The target is ribosomal protein L11 methyltransferase from Liquorilactobacillus, an enzyme that methylates a protein of the ribosome; the sequence shown may be one domain of it. The binder is a 79-residue minibinder.

Target sequence: MEEHGLQWQKLTIKVNNQAQPAVENILVEAGSLGNQLVTIQPAKRVAVIGYFDENEKLTEKLAAIKRKVIALKNFGLDPGSVQLQLEQVDETSWAHQWEKYYHVQHISRFLTIVPRWQDYQARDQREIIMRLDPGKSFGTGMHPTTVLALHQLEFLLSPGASVFDVGAGSGILSIAASLFGAGRTAAFENDLAALQAAKRNLQLNPAAQAVTFQRSDLLAAASGKADLLLANILPEVLLRLIPTAKQYLQLNGRFILSGINLAKRELIIQTLNANGFLIENCSQMGDWCALVAKINQD

Starting binder sequence: MSRRELLERQKAFMERLLLERLRRRGIEADVSSEIEGDTIIFRIEVDLSAPDDFDEVTDVPPLGGVTVKWRVYKRPRRR

Predicted starting complex, target first:
Amino acid sequence: MEEHGLQWQKLTIKVNNQAQPAVENILVEAGSLGNQLVTIQPAKRVAVIGYFDENEKLTEKLAAIKRKVIALKNFGLDPGSVQLQLEQVDETSWAHQWEKYYHVQHISRFLTIVPRWQDYQARDQREIIMRLDPGKSFGTGMHPTTVLALHQLEFLLSPGASVFDVGAGSGILSIAASLFGAGRTAAFENDLAALQAAKRNLQLNPAAQAVTFQRSDLLAAASGKADLLLANILPEVLLRLIPTAKQYLQLNGRFILSGINLAKRELIIQTLNANGFLIENCSQMGDWCALVAKINQD
Amino acid sequence: MSRRELLERQKAFMERLLLERLRRRGIEADVSSEIEGDTIIFRIEVDLSAPDDFDEVTDVPPLGGVTVKWRVYKRPRRR
């Protein structure tokens, strides 16, 4: 009996070397899950290869992609002759070894993260299944900082609450918030490739309603206040966020901070205190920690 | 498992598959690889007589937000 394997769409675009970085970006914007570059030295040209999900409507996008590549000449990046080739790829021979890295993960009694390709049935009617595409965001649901943030989110979220997710990445926290019953979740991410991954992950979770993803430097694009503010980002970035965070948080809301290695924990705590926050909870997993803070209402 | 460990395992798997595909096509090659950030770079040194078509050899979809760069160098392998 033949095993069901992963199938991909492979788009190859052959261009002059000077156009290479721009073509990579065009493929990412079109939904590429990973790019390859092939050069043969000495060479003036490069094959830029994007791999797309089998369900991506890439055939409908080919004309637009080609136009964008040809237009690069107008920006001084002459692509030369533009050759596009689309083909289907069956990867069954090696795909099973990759599946070893993307297992079902029971984050809590109620939350289970399932890789996109894996069949999984809920163990009971309270189990929340979140499906993820392991593309550019693989492993984000498994890192201690993500697990800690998910635990605090599950514990603190009230039904119908509004949520802001700063530095949303693949969208794991935002999608989980909706699945836990948030009324509205606004996610902010500055990296375009991460935003595309987040939108794909959202499509895998039709029960996650009222989740938006938008490009933003931290909370620059945000308006209003949230009941719960989430940030799983580097400590250096948290230091930039904290001074502005209070204005986006409801008076009785909570700020969940993760992405903090233990060496930086005291610095983040001091910064929170200096900016009108009180620490309510500190949790730790290995060398990583997460903090829950609330507004100091003297 | 750390992000670096996953990249190393992906690199090792892709390298093994690459060597097998090169062997099956009868292409003698010196292969080296390294990791820079989320990018895996393979350098493939082959004789001038080797074919110019390496599409089948490099056809391994990367997962996990990994970018793979394949640099093929065709040059004499004897001095």
């Amino acid at each position: 009996m033949e095993e069901h394997g992963l199938q991909w769409q492979k788009l190859t675009i052959k261009v002059n070397n000077q156009a290479q970085p721009a073509v990579e970006n065009i493929l990412v914007e079109a939904g590429s899950l990973g790019n390859q570059l092939v050069t043969i030295q000495p060479a003036k040209r490069v094959a830029v290869i994007g791999y797309f999900d089998e369900n991506e409507k890439l055939t409908e996008k080919l004309a637009a992609i080609k136009r964008k590549v040809i237009a690069l000449k107008n920006f001084g990046l002459d692509p030369g002759s533009v050759q596009l080739q689309l083909e289907q790829v069956d990867e069954t021979s090696w795909a099973h070894q990759w599946e070893k890295y993307y297992h079902v993960q029971h984050i809590s009694r109620f939350l289970t993260i399932v890789p996109r390709w894996q069949d999984y049935q809920a163990r009971d009617q309270r189990e929340i299944i979140m499906r993820l595409d392991p593309g550019k965001s693989f492993g984000t649901g498994m890192h201690p900082t993500t697990v800690l943030a998910l635990h605090q989110l599950e514990f603190l979220l009230s039904p119908g609450a509004s949520v802001f997710d700063v530095g949303a990445g693949s969208g794991i926290l935002s999608i989980a918030a909706s699945l836990f019953g948030a009324g509205r979740t606004a996610a902010f991410e500055n990296d375009l490739a991460a935003l595309q991954a987040a939108k794909r992950n959202l499509q895998l979770n039709p029960a996650a309603q009222a989740v938006t993803f938008q490009r933003s430097d931290l909370l620059a694009a945000a308006s209003g206040k949230a009941d719960l503010l989430l940030a799983n980002i580097l400590p250096e970035v948290l230091l930039r966020l904290i001074p502005t965070a209070k204005q986006y948080l409801q008076l009785n809301g909570r700020f969940i901070l993760s992405g903090i290695n233990l060496a930086k924990r005291e610095l983040i705590i001091q910064t929170l205190n200096a900016n009108g926050f009180l620490i309510e909870n500190c949790s730790q997993m290995g060398d990583w920690c997460a903090l829950v803070a609330k507004i100091n209402q003297d | 498992m750390s992000r670096r460990e996953l990249l190393e395992r992906q690199k090792a798997f892709m390298e093994r598959l690459l060597l097998e595909r090169l062997r099956r096509r009868g292409i003698e090659a010196d292969v080296s690889s390294e990791i820079e950030g989320d990018t895996i770079i393979f350098r493939i040194e082959v004789d001038l007589s080797a074919p110019d078509d390496f599409d089948e050899v490099t056809d391994v979809p990367p997962l996990g937000g990994v970018t793979v760069k394949w640099r093929v160098y065709k040059r004499p392998r004897r001095r």

Both the structures and the effects on binding described here are computed, taken from a structure prediction model's assessment of the interface, and none has been measured.

The site has two characters. One part is a β-strand running from Leu33 to Ile40 of the target, with exposed backbone and a mixture of polar and aliphatic side chains. The other is a largely aromatic helical surface containing Trp94, Trp98 and Tyr101, with the loop from Tyr102 to Ile107 beside it. Lys10, Ile49 and Tyr51 lie on neighboring strands.

The starting binder meets the strand with its own third strand, residues 68 to 74, which pairs backbone to backbone with the target. Its first helix lies over the aromatic surface, with Phe13 against Trp94 and Gln97. Between these regions, the second helix and the loop after it supply Thr58, Asp59, Val60, Pro61, Pro62 and Leu63. Asp59 forms a salt bridge with the target's Lys10. This binder is the first template.

## Candidate 1: Leu63Ile

The single substitution is Leu63Ile, in the loop before the third strand. It comes out behind the template in the prediction, by a plain margin, and the template is kept. Leu63 packs on the target's Trp98 in the template; with Ile63, the model no longer places the binder confidently. Isoleucine matches leucine in size and polarity, so the result suggests that side-chain shape matters beside this tryptophan.

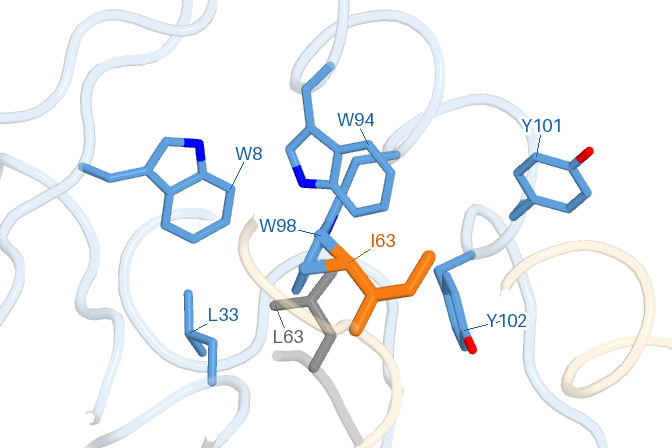
Leu63Ile in close-up, with the old side chain in gray, the new one in orange and target residues, including Trp94, Trp98 and Tyr101, in blue. Each close-up shows one of several predicted models, with close polar atoms joined by dashes; the discussion ignores those that don't recur across predictions.

## Candidate 2: Arg3Trp, Val68Tyr and Lys74Ser

This candidate combines Arg3Trp on the first helix with Val68Tyr and Lys74Ser on the third strand. Predicted affinity falls plainly, and the template stays as it is. Before the change, Arg3 has no lasting contact with the target, Val68 packs on Gln36 while its backbone pairs with Asn35 and Leu37, and Lys74 packs on Ile40. No reliable placement is predicted afterward. The bulk of tyrosine may be hard to fit at position 68, but the three substitutions are not separated.

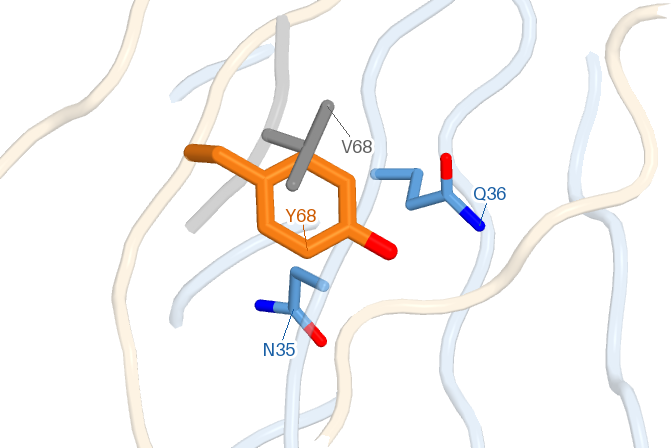
Val68Tyr near the target's Asn35 and Gln36, with the variant laid onto the earlier design's pose.

## Candidate 3: Lys69Arg

Lys69Arg exchanges one positively charged side chain for another on the third strand. The prediction shows essentially no change, and the template is not replaced. Lys69 packs on the target's Leu37, and Arg69 does the same. Phe13 of the binder also gains packing on Trp98. Keeping both the charge and the Leu37 contact plausibly explains the level result.

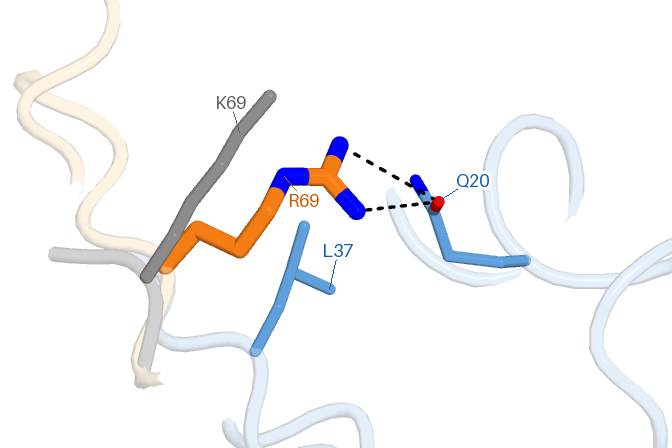
Lys69Arg beside Leu37 and Gln20 of the target.

## Candidate 4: Asp59Trp, Val68Met and Trp70Val

Three substitutions are made together: Asp59Trp on the second helix, and Val68Met and Trp70Val on the third strand. The modelled interaction gets plainly weaker, so the template carries on unchanged. In it, Asp59 has a salt bridge with Lys10 and a hydrogen bond to Tyr51, Val68 packs on Gln36, and Trp70 hydrogen-bonds to Gln36 and packs on Gln36 and Val38. None of the new side chains has a dependable modelled position. Losing the negative charge opposite Lys10 is a likely cost, although the individual contributions remain unknown.

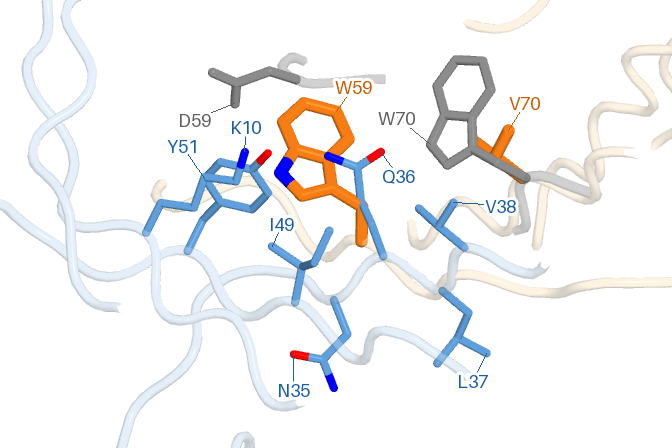
Asp59Trp and Trp70Val near target residues including Lys10, Gln36, Val38 and Tyr51, with the variant laid onto the earlier design's pose.

## Candidate 5: Lys69Glu

Lys69Glu returns to the third strand and reverses the charge at position 69. Predicted affinity rises plainly, and Glu69 is carried into the new template. Like lysine and arginine before it, glutamate packs on the target's Leu37, so that contact does not distinguish the three. Phe13 gains packing on Trp98 and Tyr101, while Asp59 comes close to the target's Glu91, a pairing of like charges that should be unfavorable. The result suggests that negative charge suits position 69 better than positive charge, though no charged partner is seen.

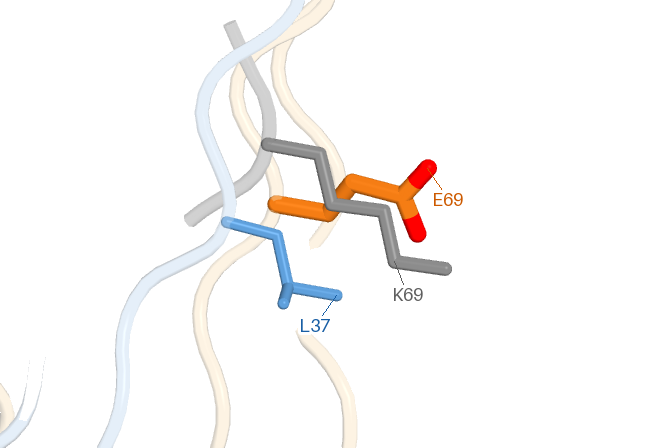
Lys69Glu beside Leu37 of the target.

## Candidate 6: Glu36Arg

Glu36Arg reverses a charge on the binder's first strand. It comes out far ahead in the prediction, and Arg36 joins Glu69 in the template. Glu36 has no lasting target contact, and Arg36 only grazes the target's Asp287. Opposite charges could help there, but so marginal a contact does not account for a gain this large.

Other parts of the modelled interface shift as well. Asp52 now packs on Ile40, and Thr58 hydrogen-bonds to Lys10 and packs on Ile49. In exchange, Thr58 loses its backbone hydrogen bond to Gln36, Leu17 loses Trp94, and Asp59 no longer packs on Lys10.

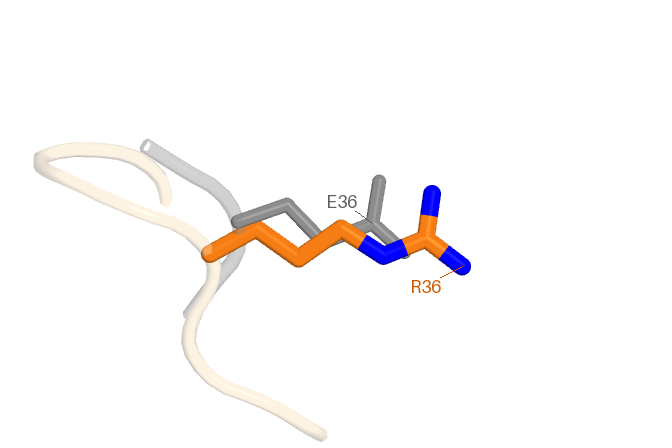
Glu36Arg on the binder's first strand, with no target residue close enough to be drawn.

## Candidate 7: Glu45Asp

Glu45Asp shortens an acidic side chain on the binder's second strand. Predicted affinity drops by a large margin, and Glu45 remains in the template. Neither residue has a steady target contact, and the charge is unchanged. Elsewhere, Asp52 loses Ile40, while Thr58 loses its hydrogen bond to Lys10 and its packing on Ile49. Thr58 regains its backbone bond to Gln36, Asp59 a hydrogen bond to Tyr51, and Trp70 its packing on Gln36. These shifts accompany the result, but do not show why one shorter side chain should cause it.

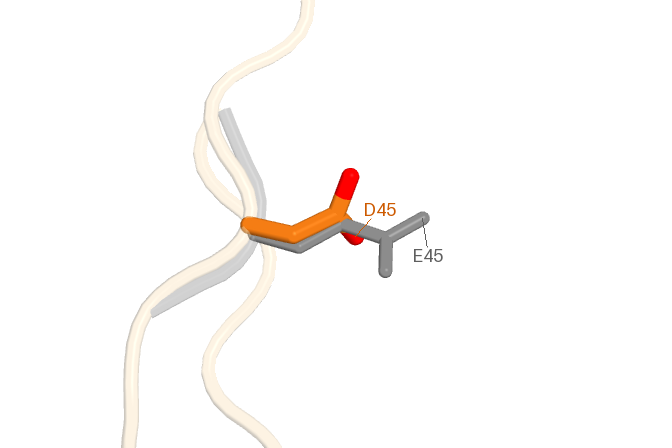
Glu45Asp on the binder's second strand, with the old binder laid onto the new pose and no target residue close enough to be drawn.

## Candidate 8: Gln10Phe, Val60Ile and Leu63Val

Here Gln10Phe on the first helix is joined by Val60Ile and Leu63Val in the loop before the third strand. The candidate falls far behind in the prediction, leaving the template in place. Gln10 packs on Trp98, and Phe10 reaches both Trp94 and Trp98. Val60 keeps its backbone hydrogen bond to Gln36 and its packing on Trp94 when changed to isoleucine, but loses Glu91. Leu63 packs on Trp94, Trp98 and Thr140; the smaller Val63 loses Trp98.

Thr58 also gives up Lys10 and Ile49. Extra aromatic contact evidently does not offset the combined changes, and the smaller side chain at position 63 may contribute to the loss.

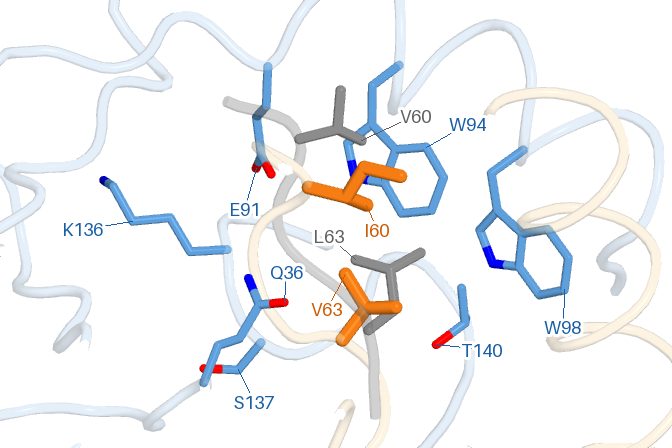
Val60Ile and Leu63Val near target residues including Gln36, Glu91, Trp94, Trp98 and Thr140.

## Candidate 9: Val60Ile, Pro61Ile and Pro62Asp

This candidate changes three neighboring loop residues: Val60Ile, Pro61Ile and Pro62Asp. The modelled interaction becomes far weaker, and all three original residues are retained. Val60 packs on Glu91 and Trp94, Pro61 on Trp8, Tyr51 and Trp94, and Pro62 on Gly34, Asn35 and Gln36. The altered loop has no trustworthy placement in the model. Replacing nonpolar Pro62 with a charged residue may be damaging, but the other two changes prevent a firm assignment.

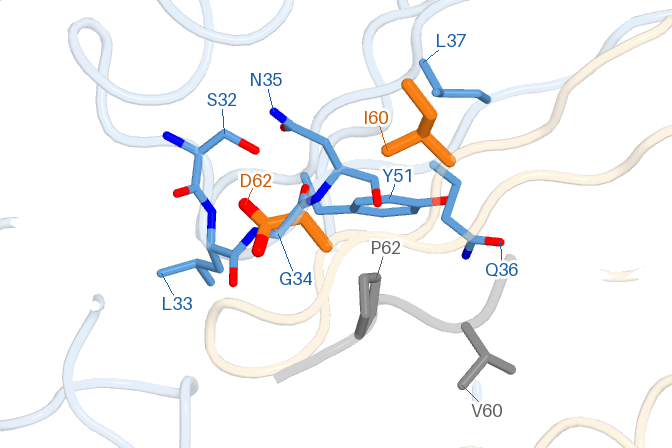
Val60Ile and Pro62Asp near the target strand from Ser32 to Leu37 and Tyr51, with the variant laid onto the earlier design's pose.

## Candidate 10: Phe13Tyr

Phe13Tyr adds a hydroxyl to an aromatic residue on the first helix. The predicted interaction is about as strong as before, and Phe13 stays in the template. Phe13 packs on the target's Gln97 and Trp98; Tyr13 keeps Gln97 but not Trp98. Because the aromatic ring is retained, the site may tolerate the added polarity, with neither side chain clearly preferred.

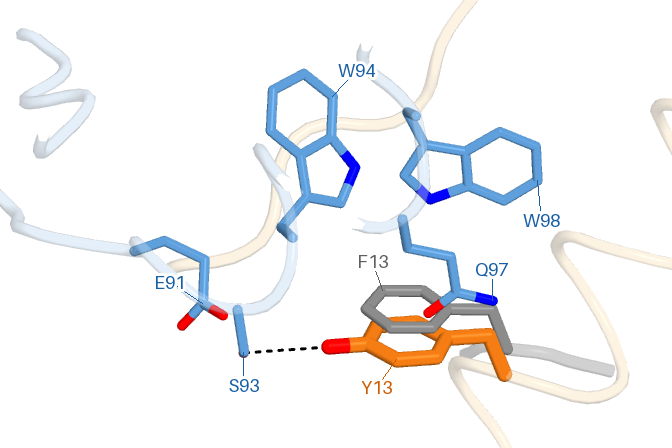
Phe13Tyr near target residues including Trp94, Gln97 and Trp98.

## Candidate 11: Met14Phe, Glu45Asp and Phe54Leu

Met14Phe on the first helix, Glu45Asp on the second strand and Phe54Leu in a loop are introduced together. The candidate comes out plainly ahead in the prediction, and all three substitutions enter the template. Both Met14 and Phe14 make only glancing contact with Gln36, and position 45 still has no steady contact. Leu54, however, packs on the target's Val38, where Phe54 had no lasting contact.

That new nonpolar contact is a plausible contributor. Glu45Asp alone is strongly unfavorable on this same template, so its effect evidently depends on the accompanying changes. Which of them matters most is unresolved.

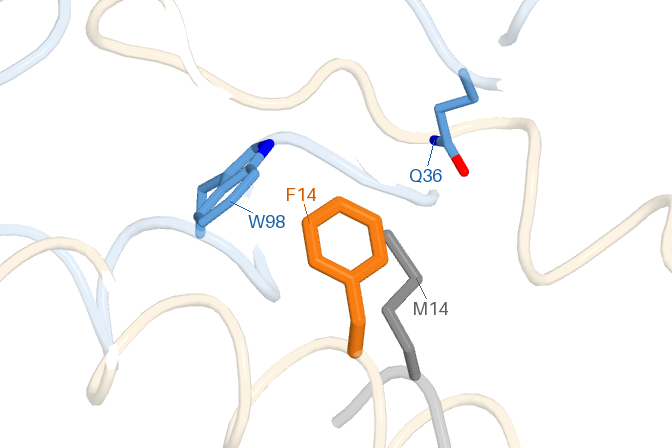
Met14Phe near Gln36 and Trp98 of the target.

## Candidate 12: Trp70Asn

Trp70Asn replaces a large aromatic side chain on the third strand with a small polar one. Predicted affinity falls sharply, and Trp70 is kept. Its backbone pairing with Leu37 and Thr39 survives in Asn70, but the hydrogen bond to Gln36 and the packing on Val38 disappear. The binder's Arg21 gains a salt bridge with Glu91, while Asp52, Leu54 and Thr58 lose contacts with Ile40, Val38 and Lys10 respectively. The likely lesson is that backbone pairing alone cannot replace the large aromatic side chain here.

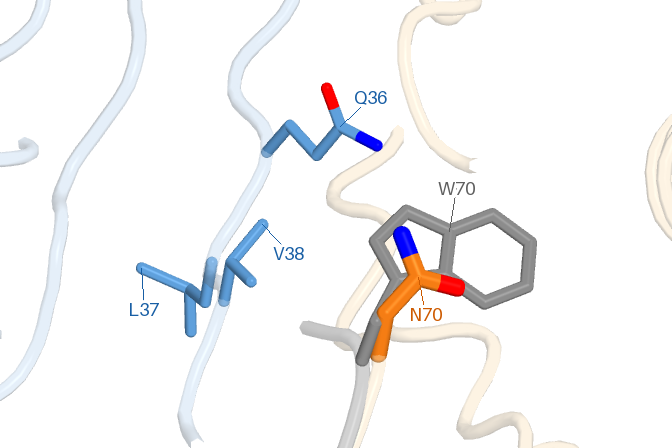
Trp70Asn near Gln36, Leu37 and Val38 of the target.

## Candidate 13: Met1Thr

Met1Thr alters the first residue of the binder. It ranks far behind the template in the prediction, so Met1 remains. Met1 packs on the target's Gln105, whereas the shorter, more polar Thr1 has no steady contact. Arg3 gains a hydrogen bond to the backbone of the target's Met142, without offsetting the predicted loss. Reduced size and nonpolar surface offer a reasonable, if partial, explanation.

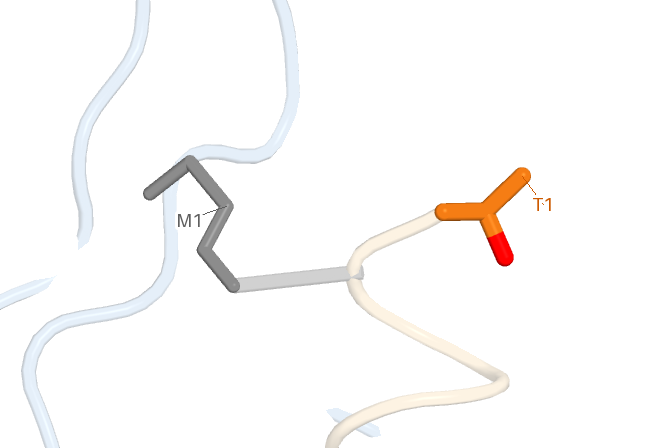
Met1Thr at the start of the binder, with the old binder laid onto the new pose and no target residue close enough to be drawn.

## Candidate 14: Phe14Lys, Val57Phe and Thr58Val

This candidate places Phe14Lys on the first helix alongside Val57Phe and Thr58Val on the second. The predicted interaction weakens greatly, and the template is unchanged. Lys14 grazes Gln36 much as Phe14 does, while Phe57 loses the slight Gln36 contact of Val57. Thr58 hydrogen-bonds to Lys10 and packs on Ile49; Val58 loses both, though its backbone bonds to Tyr51 and Gln36.

Asp55 gains a salt bridge with the target's own Lys14 and packing on Val38, but Asp52 and Leu54 lose their contacts. Removing threonine's hydroxyl probably costs the Lys10 interaction, although its share of the overall decline is not isolated.

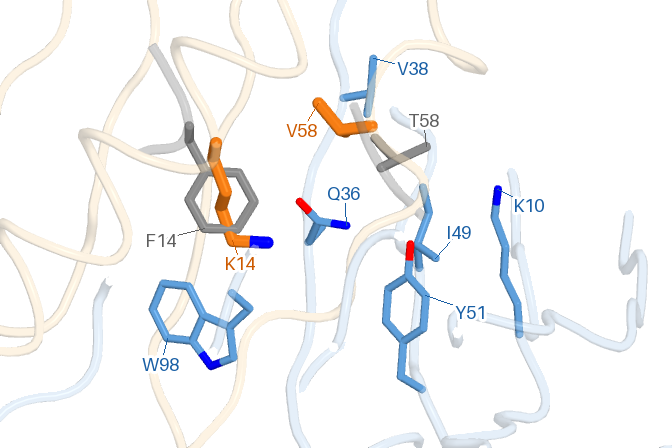
Phe14Lys and Thr58Val near target residues including Lys10, Gln36, Ile49 and Tyr51.

## Candidate 15: Phe14Ile, Arg16Leu and Val68Asp

Phe14Ile and Arg16Leu on the first helix are combined with Val68Asp on the third strand. Predicted affinity declines by a large margin, and none of the three is carried forward. Phe14 barely reaches Gln36 and Arg16 has no steady contact, whereas Val68 packs on Gln36 and pairs through its backbone with Asn35 and Leu37. The model finds no dependable arrangement for the changed binder. A charged side chain may suit position 68 poorly, but its effect cannot be separated from the helix changes.

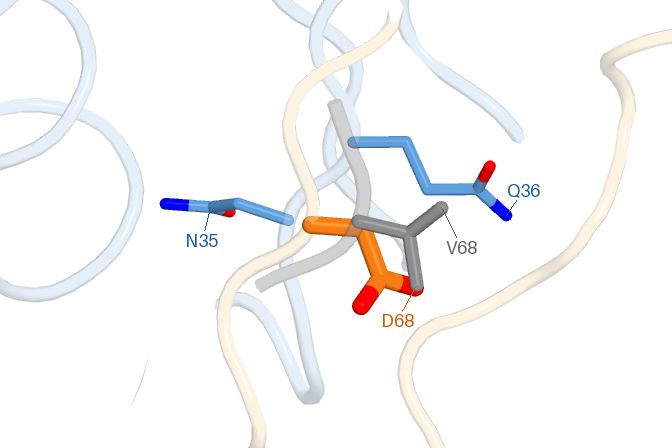
Val68Asp near Asn35 and Gln36 of the target, with the variant laid onto the earlier design's pose.

## Candidate 16: Gln10Ser

Gln10Ser shortens a polar side chain on the first helix. The candidate lands far behind in the prediction, and Gln10 is retained. Gln10 has no steady target contact in this template, and Ser10 leaves the binder without a confident placement. Serine is smaller but still polar, so lost reach is possible; the contacts themselves do not explain the size of the decline.

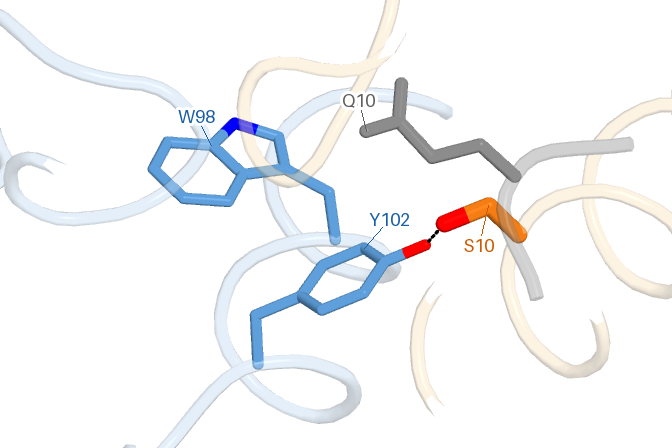
Gln10Ser near Trp98 and Tyr102 of the target.

## The overall best

The best design is the template formed at candidate 11. It differs from the starting binder by Met14Phe, Glu36Arg, Glu45Asp, Phe54Leu and Lys69Glu, and its predicted affinity is far higher than the start's.

Final binder sequence: MSRRELLERQKAFFERLLLERLRRRGIEADVSSEIRGDTIIFRIDVDLSAPDDLDEVTDVPPLGGVTVEWRVYKRPRRR

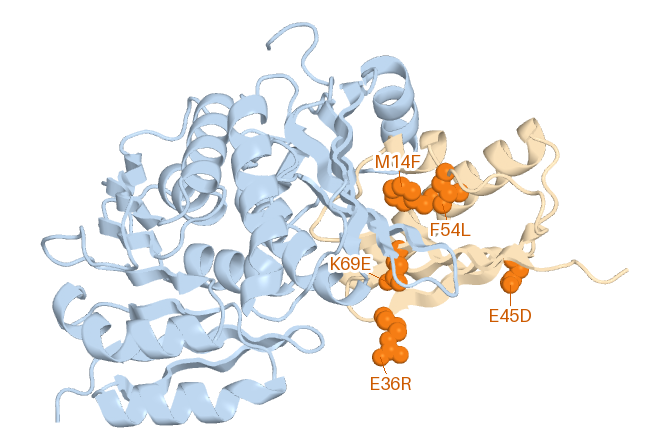
The whole final complex, with the target in pale blue, the binder in pale orange and the side chains that differ from the start as orange spheres.

## What this target wants from a binder

The predictions favor a binder strand that pairs with the target from Asn35 to Gln41 and also presents suitable side chains. Position 70 calls for a large aromatic residue: Trp70 reaches Gln36 and Val38, and asparagine alone is strongly unfavorable even with backbone pairing preserved. Valine is the safest choice at position 68, since tyrosine, methionine and aspartate all appear in weaker combinations, though never alone. At position 69, glutamate is favored over lysine or arginine.

Near Lys10, the modelled contacts support acidic Asp59 and hydroxyl-bearing Thr58, although neither is tested in isolation. The nonpolar loop of Val60, Pro61 and Pro62 is best left intact, with the same caution. Leu63 is better supported, because isoleucine alone weakens the prediction.

Over the aromatic surface, position 13 accepts phenylalanine or tyrosine. Met1 is favored over threonine, and Gln10 over serine. Leucine at position 54 offers a nonpolar contact with Val38, but its benefit is not separated from its companions'. Arg36 is strongly favored without a contact that explains why, and Asp45 is favorable only in the combination with Phe14 and Leu54. The predictions therefore advise against judging a residue by its direct contacts alone, or assuming that a substitution keeps its effect when its surroundings change.